# Tuning a helical minibinder against a Streptomyces HEAT repeat protein

The target is a HEAT repeat protein from Streptomyces, or possibly one domain of it. The site is mostly helical and mixes exposed aromatic and aliphatic side chains with charged ones.

Target sequence: MAADPSPALGEALRHLARAVGRYEDDASYADGHDRWALYRAAMDTPAALPFLFDAVSLEPDGPLASGVVGDVLERVPGDERERWVGILPPAVRGFSARRARDLGVLESLEQGAVPAAAVDDLIDGWSDWLQGRAVGATADQDVLRVVSRKGRTKRIRQAAVDALRHR

The binder has 75 residues and meets this site with two helices.

Starting binder sequence: NSEKAMKFFLRFFESLLRYKASDAKNEEEFEEVVEYVRDDYEEEVKEFSADQEKYLDEEFKKIVEKAREEFKKRQ

The predicted pose of the binder on its target:
Amino acid sequence: MAADPSPALGEALRHLARAVGRYEDDASYADGHDRWALYRAAMDTPAALPFLFDAVSLEPDGPLASGVVGDVLERVPGDERERWVGILPPAVRGFSARRARDLGVLESLEQGAVPAAAVDDLIDGWSDWLQGRAVGATADQDVLRVVSRKGRTKRIRQAAVDALRHR
Amino acid sequence: NSEKAMKFFLRFFESLLRYKASDAKNEEEFEEVVEYVRDDYEEEVKEFSADQEKYLDEEFKKIVEKAREEFKKRQ
Repeated sequence: MAADPSPALGEALRHLARAVGRYEDDASYADGHDRWALYRAAMDTPAALPFLFDAVSLEPDGPLASGVVGDVLERVPGDERERWVGILPPAVRGFSARRARDLGVLESLEQGAVPAAAVDDLIDGWSDWLQGRAVGATADQDVLRVVSRKGRTKRIRQAAVDALRHR
Repeated sequence: NSEKAMKFFLRFFESLLRYKASDAKNEEEFEEVVEYVRDDYEEEVKEFSADQEKYLDEEFKKIVEKAREEFKKRQ
């Protein structure tokens, strides 16, 4: 039930394909998986990101657009994330918006800007994804001790224990 | 209504999983994709009632199994 891209999306896809060196005259991009493959190549090509932004802003497939934005959030500076989330339709924006907030927390943990006492107070409200990624983000042993005690799953708690052993 | 919300939810995660899994070149990469999507799913499914969550968990397992079968056919 794939539909041909709109004329505007088609033009954006051609510009994007040129930016990543994958332009083909006969590529229809009617199949979302063909678009996904192109978008994936663009994520690893910093010069292509403006073209990726334009194409994804016109992407009619919500899960496809959300998946691209979610992956891009890890590849752009924190001050760009709200802009990327904002190109998604409201109905599918929730997943990426949460990820953008969680990435901000991870960056604060990497910078040592979150004391262990604050983590102790906040960790029950963190997503499982954030709790798990926090173990890899922090160098603070006291934060790791909080996660080893309060992590929501056995896997998360064990990862924190393992990280403490390698300090 | 809740049935429409659950149907939209499942279709969203099915589509997301299939897109991300299409890049997996081996079983290790495929299982990494599954774990990523499952972590997202598990956080989002908490917005539903316990009975709805039980139903959605069984449907999500089927989505993952179908994606795994498709992955194996590409190998």

Every verdict on binding here, like every structure, comes from prediction rather than measurement. Each step makes one or more substitutions in the parent sequence, meaning the best binder so far, and only an improvement is carried forward.

## Polar contacts on both helices

Binder Asp23, on the first helix, lies against target Trp36 and Arg40, hydrogen bonding to the first and forming a salt bridge with the second. Is D23S predicted to make the binder stickier? Yes, stickier, and D23S enters the parent sequence. Serine keeps only the hydrogen bond. A small neutral group may sit more comfortably beside the tryptophan, though the contacts alone do not explain the gain.

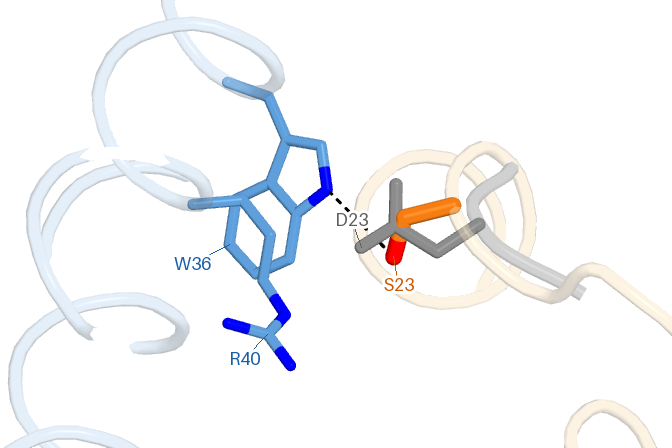
D23S is shown with the old side chain in gray, the new one in orange, and target Trp36 and Arg40 in blue. Only one of the repeated predictions is pictured each time, with dashes for its possible hydrogen bonds; a bond that most other predictions lack is treated as absent in the text.

On the second helix, binder Glu43 touches target Ser127 and pairs with target Arg98. Does E43D weaken or strengthen the modelled association? It does neither. The shorter aspartate loses Ser127 but keeps the salt bridge, which may be why little changes.

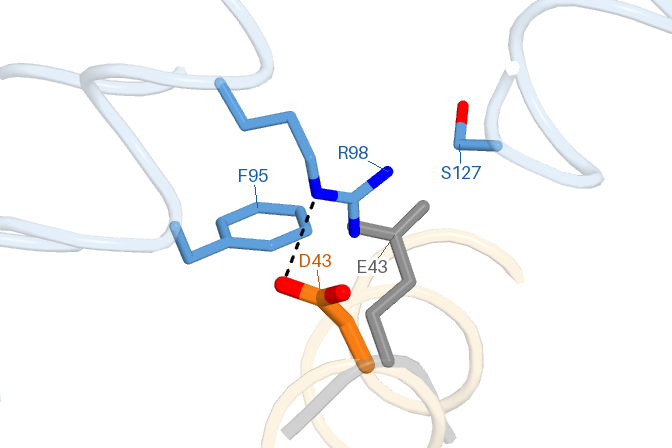
E43D is shown with target Phe95, Arg98 and Ser127.

Binder Ser22 grazes target His33 and Trp36, while binder Glu44 rests on target Phe95 and pairs with Arg98. Does S22L+E44L compromise predicted binding? Yes, it does. Leu22 makes fuller contact with His33 and Trp36, and Leu44 keeps Phe95 but forfeits the salt bridge. Added hydrophobic contact is evidently not enough, although neither substitution can be blamed alone.

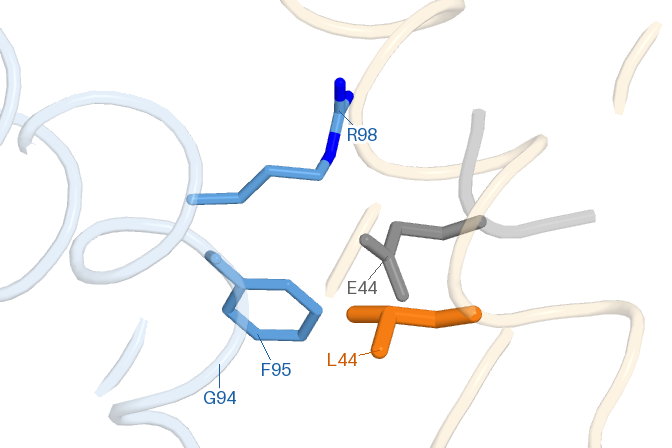
E44L is shown with target Gly94, Phe95 and Arg98.

## Around the target's Trp36 and Pro63

Binder Tyr19, on the first helix, nestles among target Gly32, His33, Trp36, Asp61 and Leu64, with a hydrogen bond to Asp61 and a backbone one to Trp36. Binder Lys20 touches Trp36 and pairs with target Asp71, and binder Glu43 pairs with Arg98. Should Y19Q+K20E+E43V bind worse than the parent sequence? Yes, it is expected to bind far worse. The variant cannot be placed reliably, so its contacts are unknown. Plausible causes include losing the ring and putting an acid near Asp71.

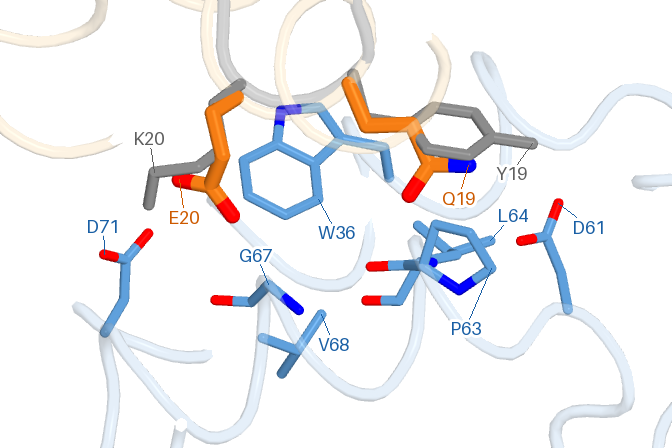
Y19Q+K20E is laid onto the parent's pose, near target Trp36, Asp61, Leu64 and Asp71.

Near Tyr19, binder Ser23 hydrogen bonds to target Trp36, while on the second helix Asp40 pairs with target Arg99. How does Y19K+S23L+D40Y look for binding? Poor, as predicted binding deteriorates. Lys19 forms a salt bridge with target Asp61 but no longer lies against Trp36. Leu23 meets target Trp36, Ala37 and Arg40, and Tyr40 reaches target Ser66, Val92 and Phe95. These new contacts may not repay the loss of the ring at position 19.

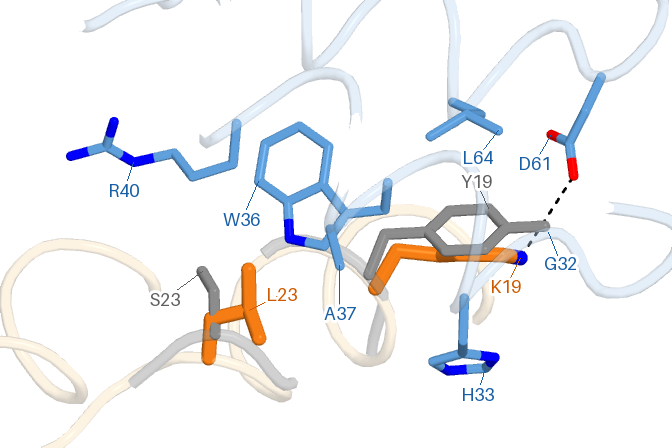
Y19K+S23L is shown with target His33, Trp36, Arg40 and Asp61.

Binder Tyr19 fills its pocket, whereas binder Tyr36, on the second helix, only brushes target Gly70 and Arg99. How does predicted affinity change with Y19V+Y36D? It falls steeply. Val19 retains only target Trp36 and loses the hydrogen bonds, and Asp36 sits close to target Asp71. An underfilled pocket and charge repulsion could both contribute.

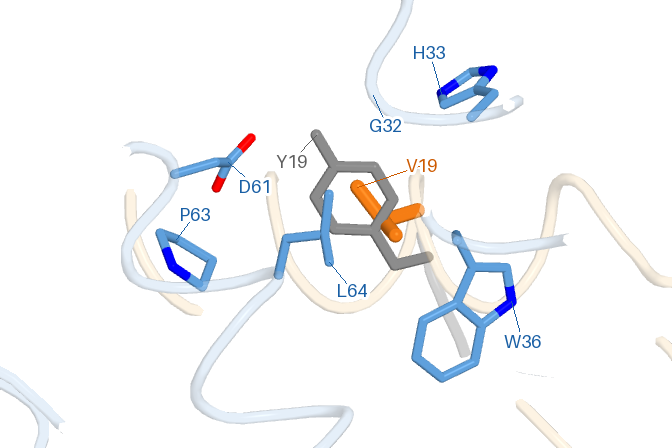
Y19V is shown with target His33, Trp36, Asp61 and Leu64.

Binder Phe12, on the first helix, covers target Pro63, Ser66, Val92 and Phe95, and binder Glu43 meets target Arg98 and Ser127. Is F12L+E43G expected to make the binder stickier? No, much less sticky. Leu12 keeps only Pro63, and Gly43 makes no lasting contact. Glycine may also destabilize the second helix, so the loss cannot be assigned to position 12 alone.

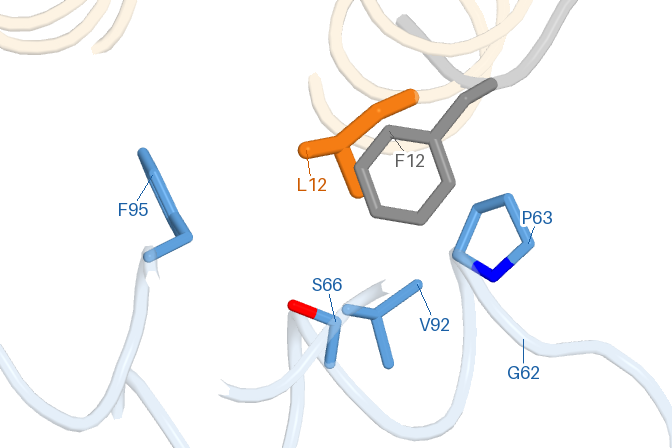
F12L is shown with target Pro63, Ser66, Val92 and Phe95.

Binder Ser15 sits against target Pro63. Does S15K weaken or strengthen the computed association? Neither. Lys15 keeps that contact and adds a salt bridge to target Asp61. The cost of desolvating and ordering a flexible lysine may cancel the attraction.

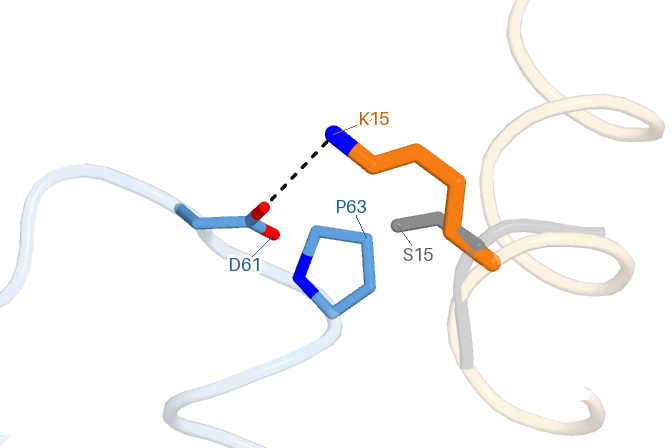
S15K is shown with target Asp61 and Pro63.

Among the binder's aromatics, Phe12 covers the patch around target Pro63, Phe13 touches target Phe95, and Tyr19 hydrogen bonds to target Asp61 and Trp36. Does F12M+F13L+Y19W compromise predicted binding? Yes, severely. Met12 holds only target Pro63 and Val92, while Leu13 keeps Phe95. Trp19 occupies the pocket without tyrosine's hydrogen bonds, and binder Lys20 comes away from Trp36. This suggests that aromatic bulk alone does not satisfy the pocket, though the other substitutions may share the blame.

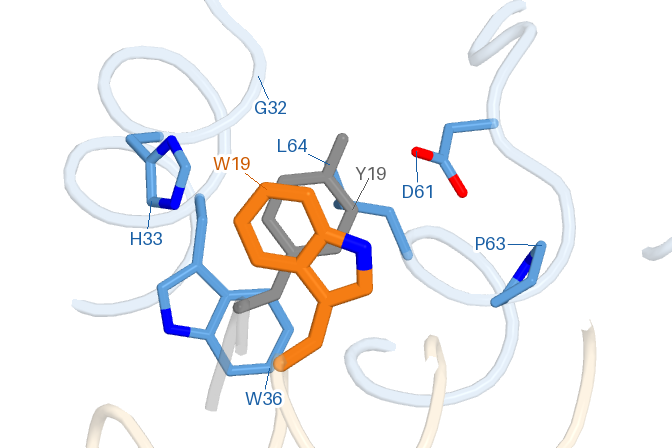
Y19W is shown with target His33, Trp36, Asp61 and Pro63.

Along the first helix, Phe8 skims target Val92, Leu16 lightly touches target Pro63 and Gly67, and Ser23 hydrogen bonds to target Trp36. Should F8I+L16S+S23L bind worse than the parent sequence? Yes, the prediction is far worse. No dependable bound arrangement emerges to explain why. Leucine cannot supply serine's side-chain hydrogen bond, and losing Leu16 might loosen the binder's own packing.

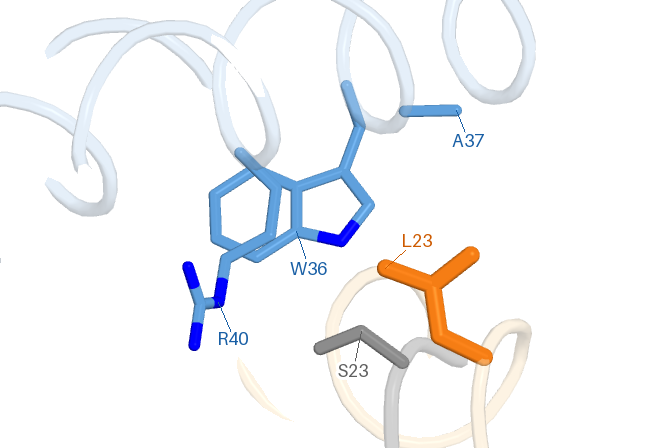
S23L is shown with target Trp36, Ala37 and Arg40.

## Around the target's Phe95 and neighboring patches

Binder Phe12 and Glu44 both touch target Phe95, with the former also covering target Pro63 and the latter pairing with target Arg98. How does F12A+E44A look for binding? Unremarkable, with predicted binding about unchanged. Ala12 scarcely reaches Pro63 and Ala44 loses contact, while binder Tyr36 and Asp39 settle against target Gly70 and Phe95, respectively. Those gains may compensate, and neither original side chain appears indispensable.

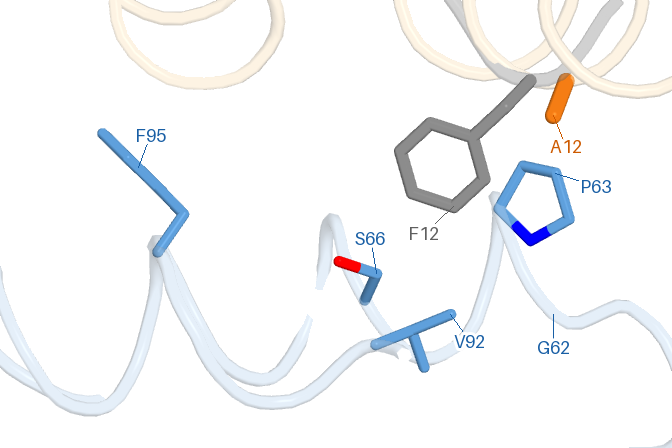
F12A is shown with target Pro63, Ser66, Val92 and Phe95.

Binder Phe13 leans on target Phe95, and binder Lys20 lies along target Trp36 while pairing with Asp71. Is F13Y+K20M predicted to make the binder stickier? Yes, and both substitutions join D23S in the parent sequence. Tyr13 has no persistent target contact, and Met20 trades the salt bridge for packing against target Trp36 and Gly67. Binder Phe12, Leu16 and Tyr19 gain contacts too, so the first helix may seat more snugly, though the credit cannot be divided.

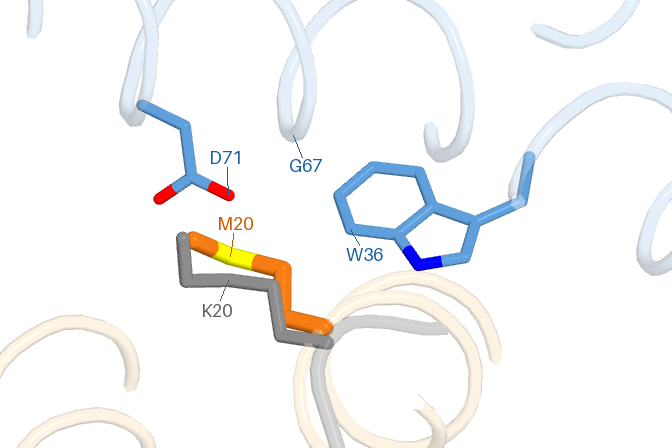
K20M is shown with target Trp36, Gly67 and Asp71.

In this new parent sequence, Glu43 rests against target Phe95. Does E43W weaken or strengthen the modelled association? It does neither. Trp43 spreads over target Gly94, Phe95 and Arg98, but extra coverage here seems to be worth little.

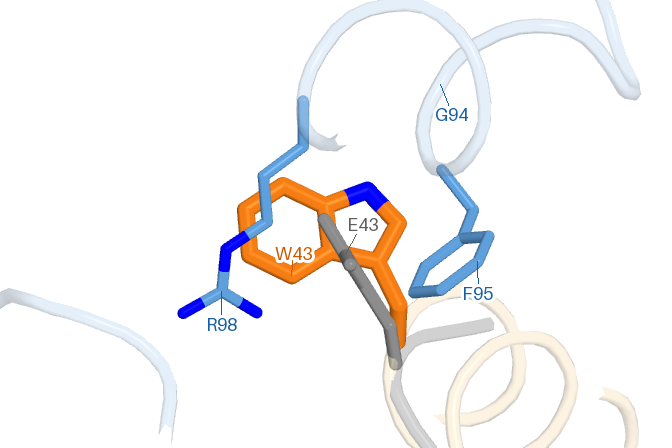
E43W is shown with target Gly94, Phe95 and Arg98.

Binder Ser15 still touches target Pro63, while Glu42, on the second helix, has no stable partner. Does S15K+E42R compromise predicted binding? No, it roughly matches the parent sequence. Lys15 again pairs with target Asp61 to no apparent benefit, and Arg42 does not engage the target.

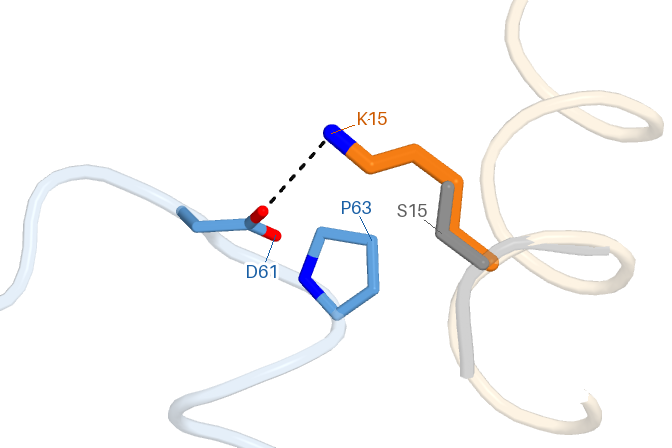
S15K is drawn beside target Asp61 and Pro63.

Binder Phe8 is now out of steady contact, binder Tyr36 lies against target Gly70, Phe95 and Arg99, and binder Asp40 touches Phe95. Should F8A+Y36Q+D40S bind worse? No, it is expected to bind about as well. Ala8 stays clear, Ser40 keeps Phe95, and Gln36 meets target Phe95 and Trp129 while hydrogen bonding to Arg99. Gains and losses elsewhere probably offset one another.

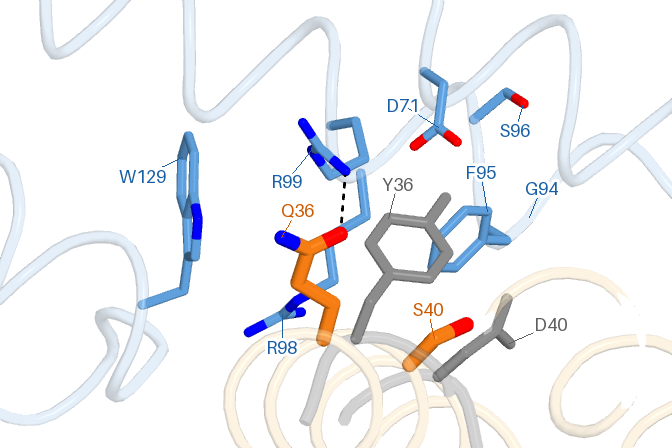
Y36Q+D40S is shown with target Phe95, Arg98, Arg99 and Trp129.

Binder Phe12 now covers target Gly62, Pro63 and Val92, binder Arg18 grazes target His33, and Tyr19 remains in its pocket. How does F12L+R18A+Y19H look for binding? Very poor, as predicted binding deteriorates sharply. The binder shifts, Leu12 loses Gly62, and Ala18 makes no contact. His19 touches only target Trp36 and Leu64, without the hydrogen bonds. As with the earlier replacements of Tyr19, a poorer fit in the pocket is a likely contributor.

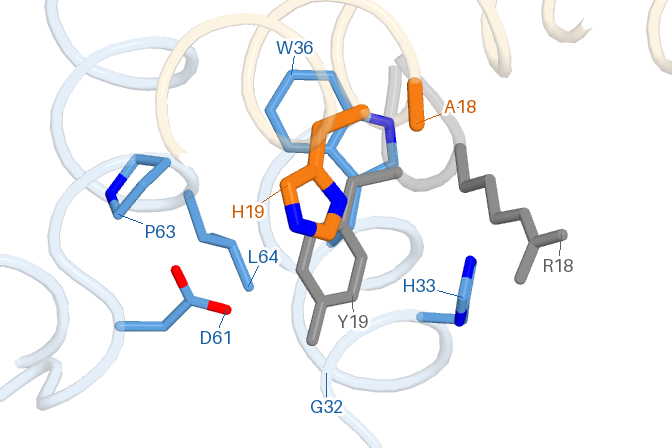
R18A+Y19H is shown with target His33, Trp36, Asp61 and Leu64.

## The second helix and the target's Trp129

Binder Glu35 and Glu42 have no steady partners, while binder Tyr36 meets target Gly70, Phe95 and Arg99. How does predicted affinity change with E35I+Y36M+E42R? It rises, and all three substitutions enter the parent sequence. Ile35 lies against target Asp128 and Trp129, Met36 fits among target Phe95, Arg99 and Trp129, and Arg42 forms a salt bridge with Asp128. Binder Glu32 also gains a hydrogen bond to Trp129. Covering that tryptophan and removing negative charge near Asp128 probably work together, since E42R brings no gain when paired with S15K.

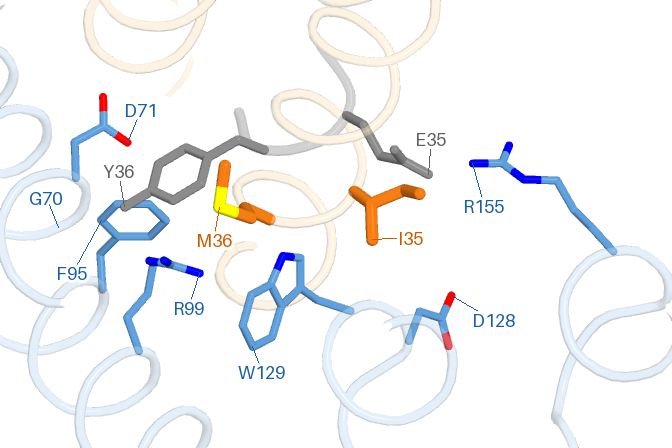
E35I+Y36M is shown with target Phe95, Arg99, Asp128 and Trp129.

Binder Phe12 now touches target Pro63, Ser66 and Val92, and binder Met36 touches target Phe95, Arg99 and Trp129. Is F12M+M36W predicted to make the binder stickier? No, less sticky. Met12 keeps only Pro63. The new tryptophan adds target Gly70, but binder Asp40 loses its hydrogen bond to the backbone of Phe95. Reduced coverage at position 12, crowding at position 36, or both could be responsible.

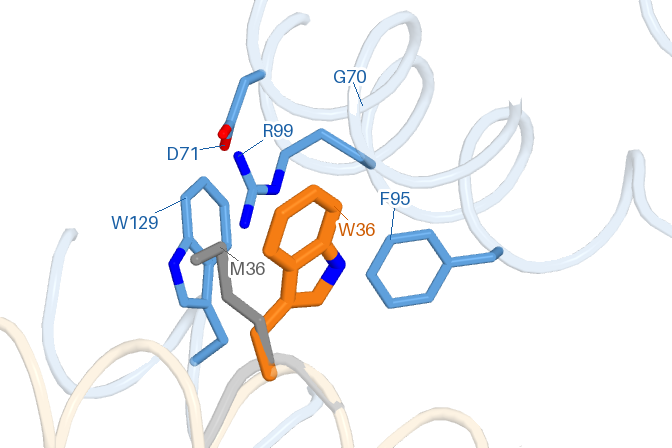
M36W is shown with target Gly70, Phe95, Arg99 and Trp129.

## The interface as a whole

The best design carries F13Y+K20M+D23S+E35I+Y36M+E42R. It is predicted to bind far better than the starting design, and its interface is modelled with confidence.

Final binder sequence: NSEKAMKFFLRFYESLLRYMASSAKNEEEFEEVVIMVRDDYREEVKEFSADQEKYLDEEFKKIVEKAREEFKKRQ

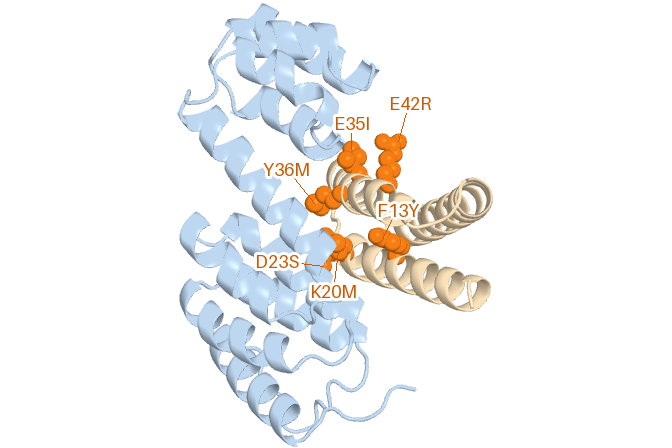
The final complex is shown with the target in pale blue, the binder in pale orange, and side chains that differ from the start as orange spheres.

On the binder's first helix, the predictions favor tyrosine at position 19, where it both fills the pocket beside target Trp36 and hydrogen bonds to target Asp61. Every variant lacking it fares worse, although each also carries other substitutions. Nearby, the favored combination has methionine at 20, against target Trp36, Gly67 and Phe95, and a small polar serine at 23. Phenylalanine at 12 is a reasonable choice over target Pro63: leucine and methionine appear only in losing variants, yet alanine is tolerated alongside E44A.

On the second helix, the predictions favor medium-sized hydrophobic side chains at 35 and 36 around target Trp129, together with arginine at 42 facing target Asp128. Acids at binder positions 32, 40 and 44 complement the target's Arg133 and Arg98, though those at 40 and 44 can be replaced in some combinations.

The predictions argue against combinations that put an acid at binder position 20 or 36 near target Asp71, leucine at 23, or glycine within the second helix. They also give no reward for an added salt bridge at 15 or a larger ring at 43, so a new contact does not by itself make a better design.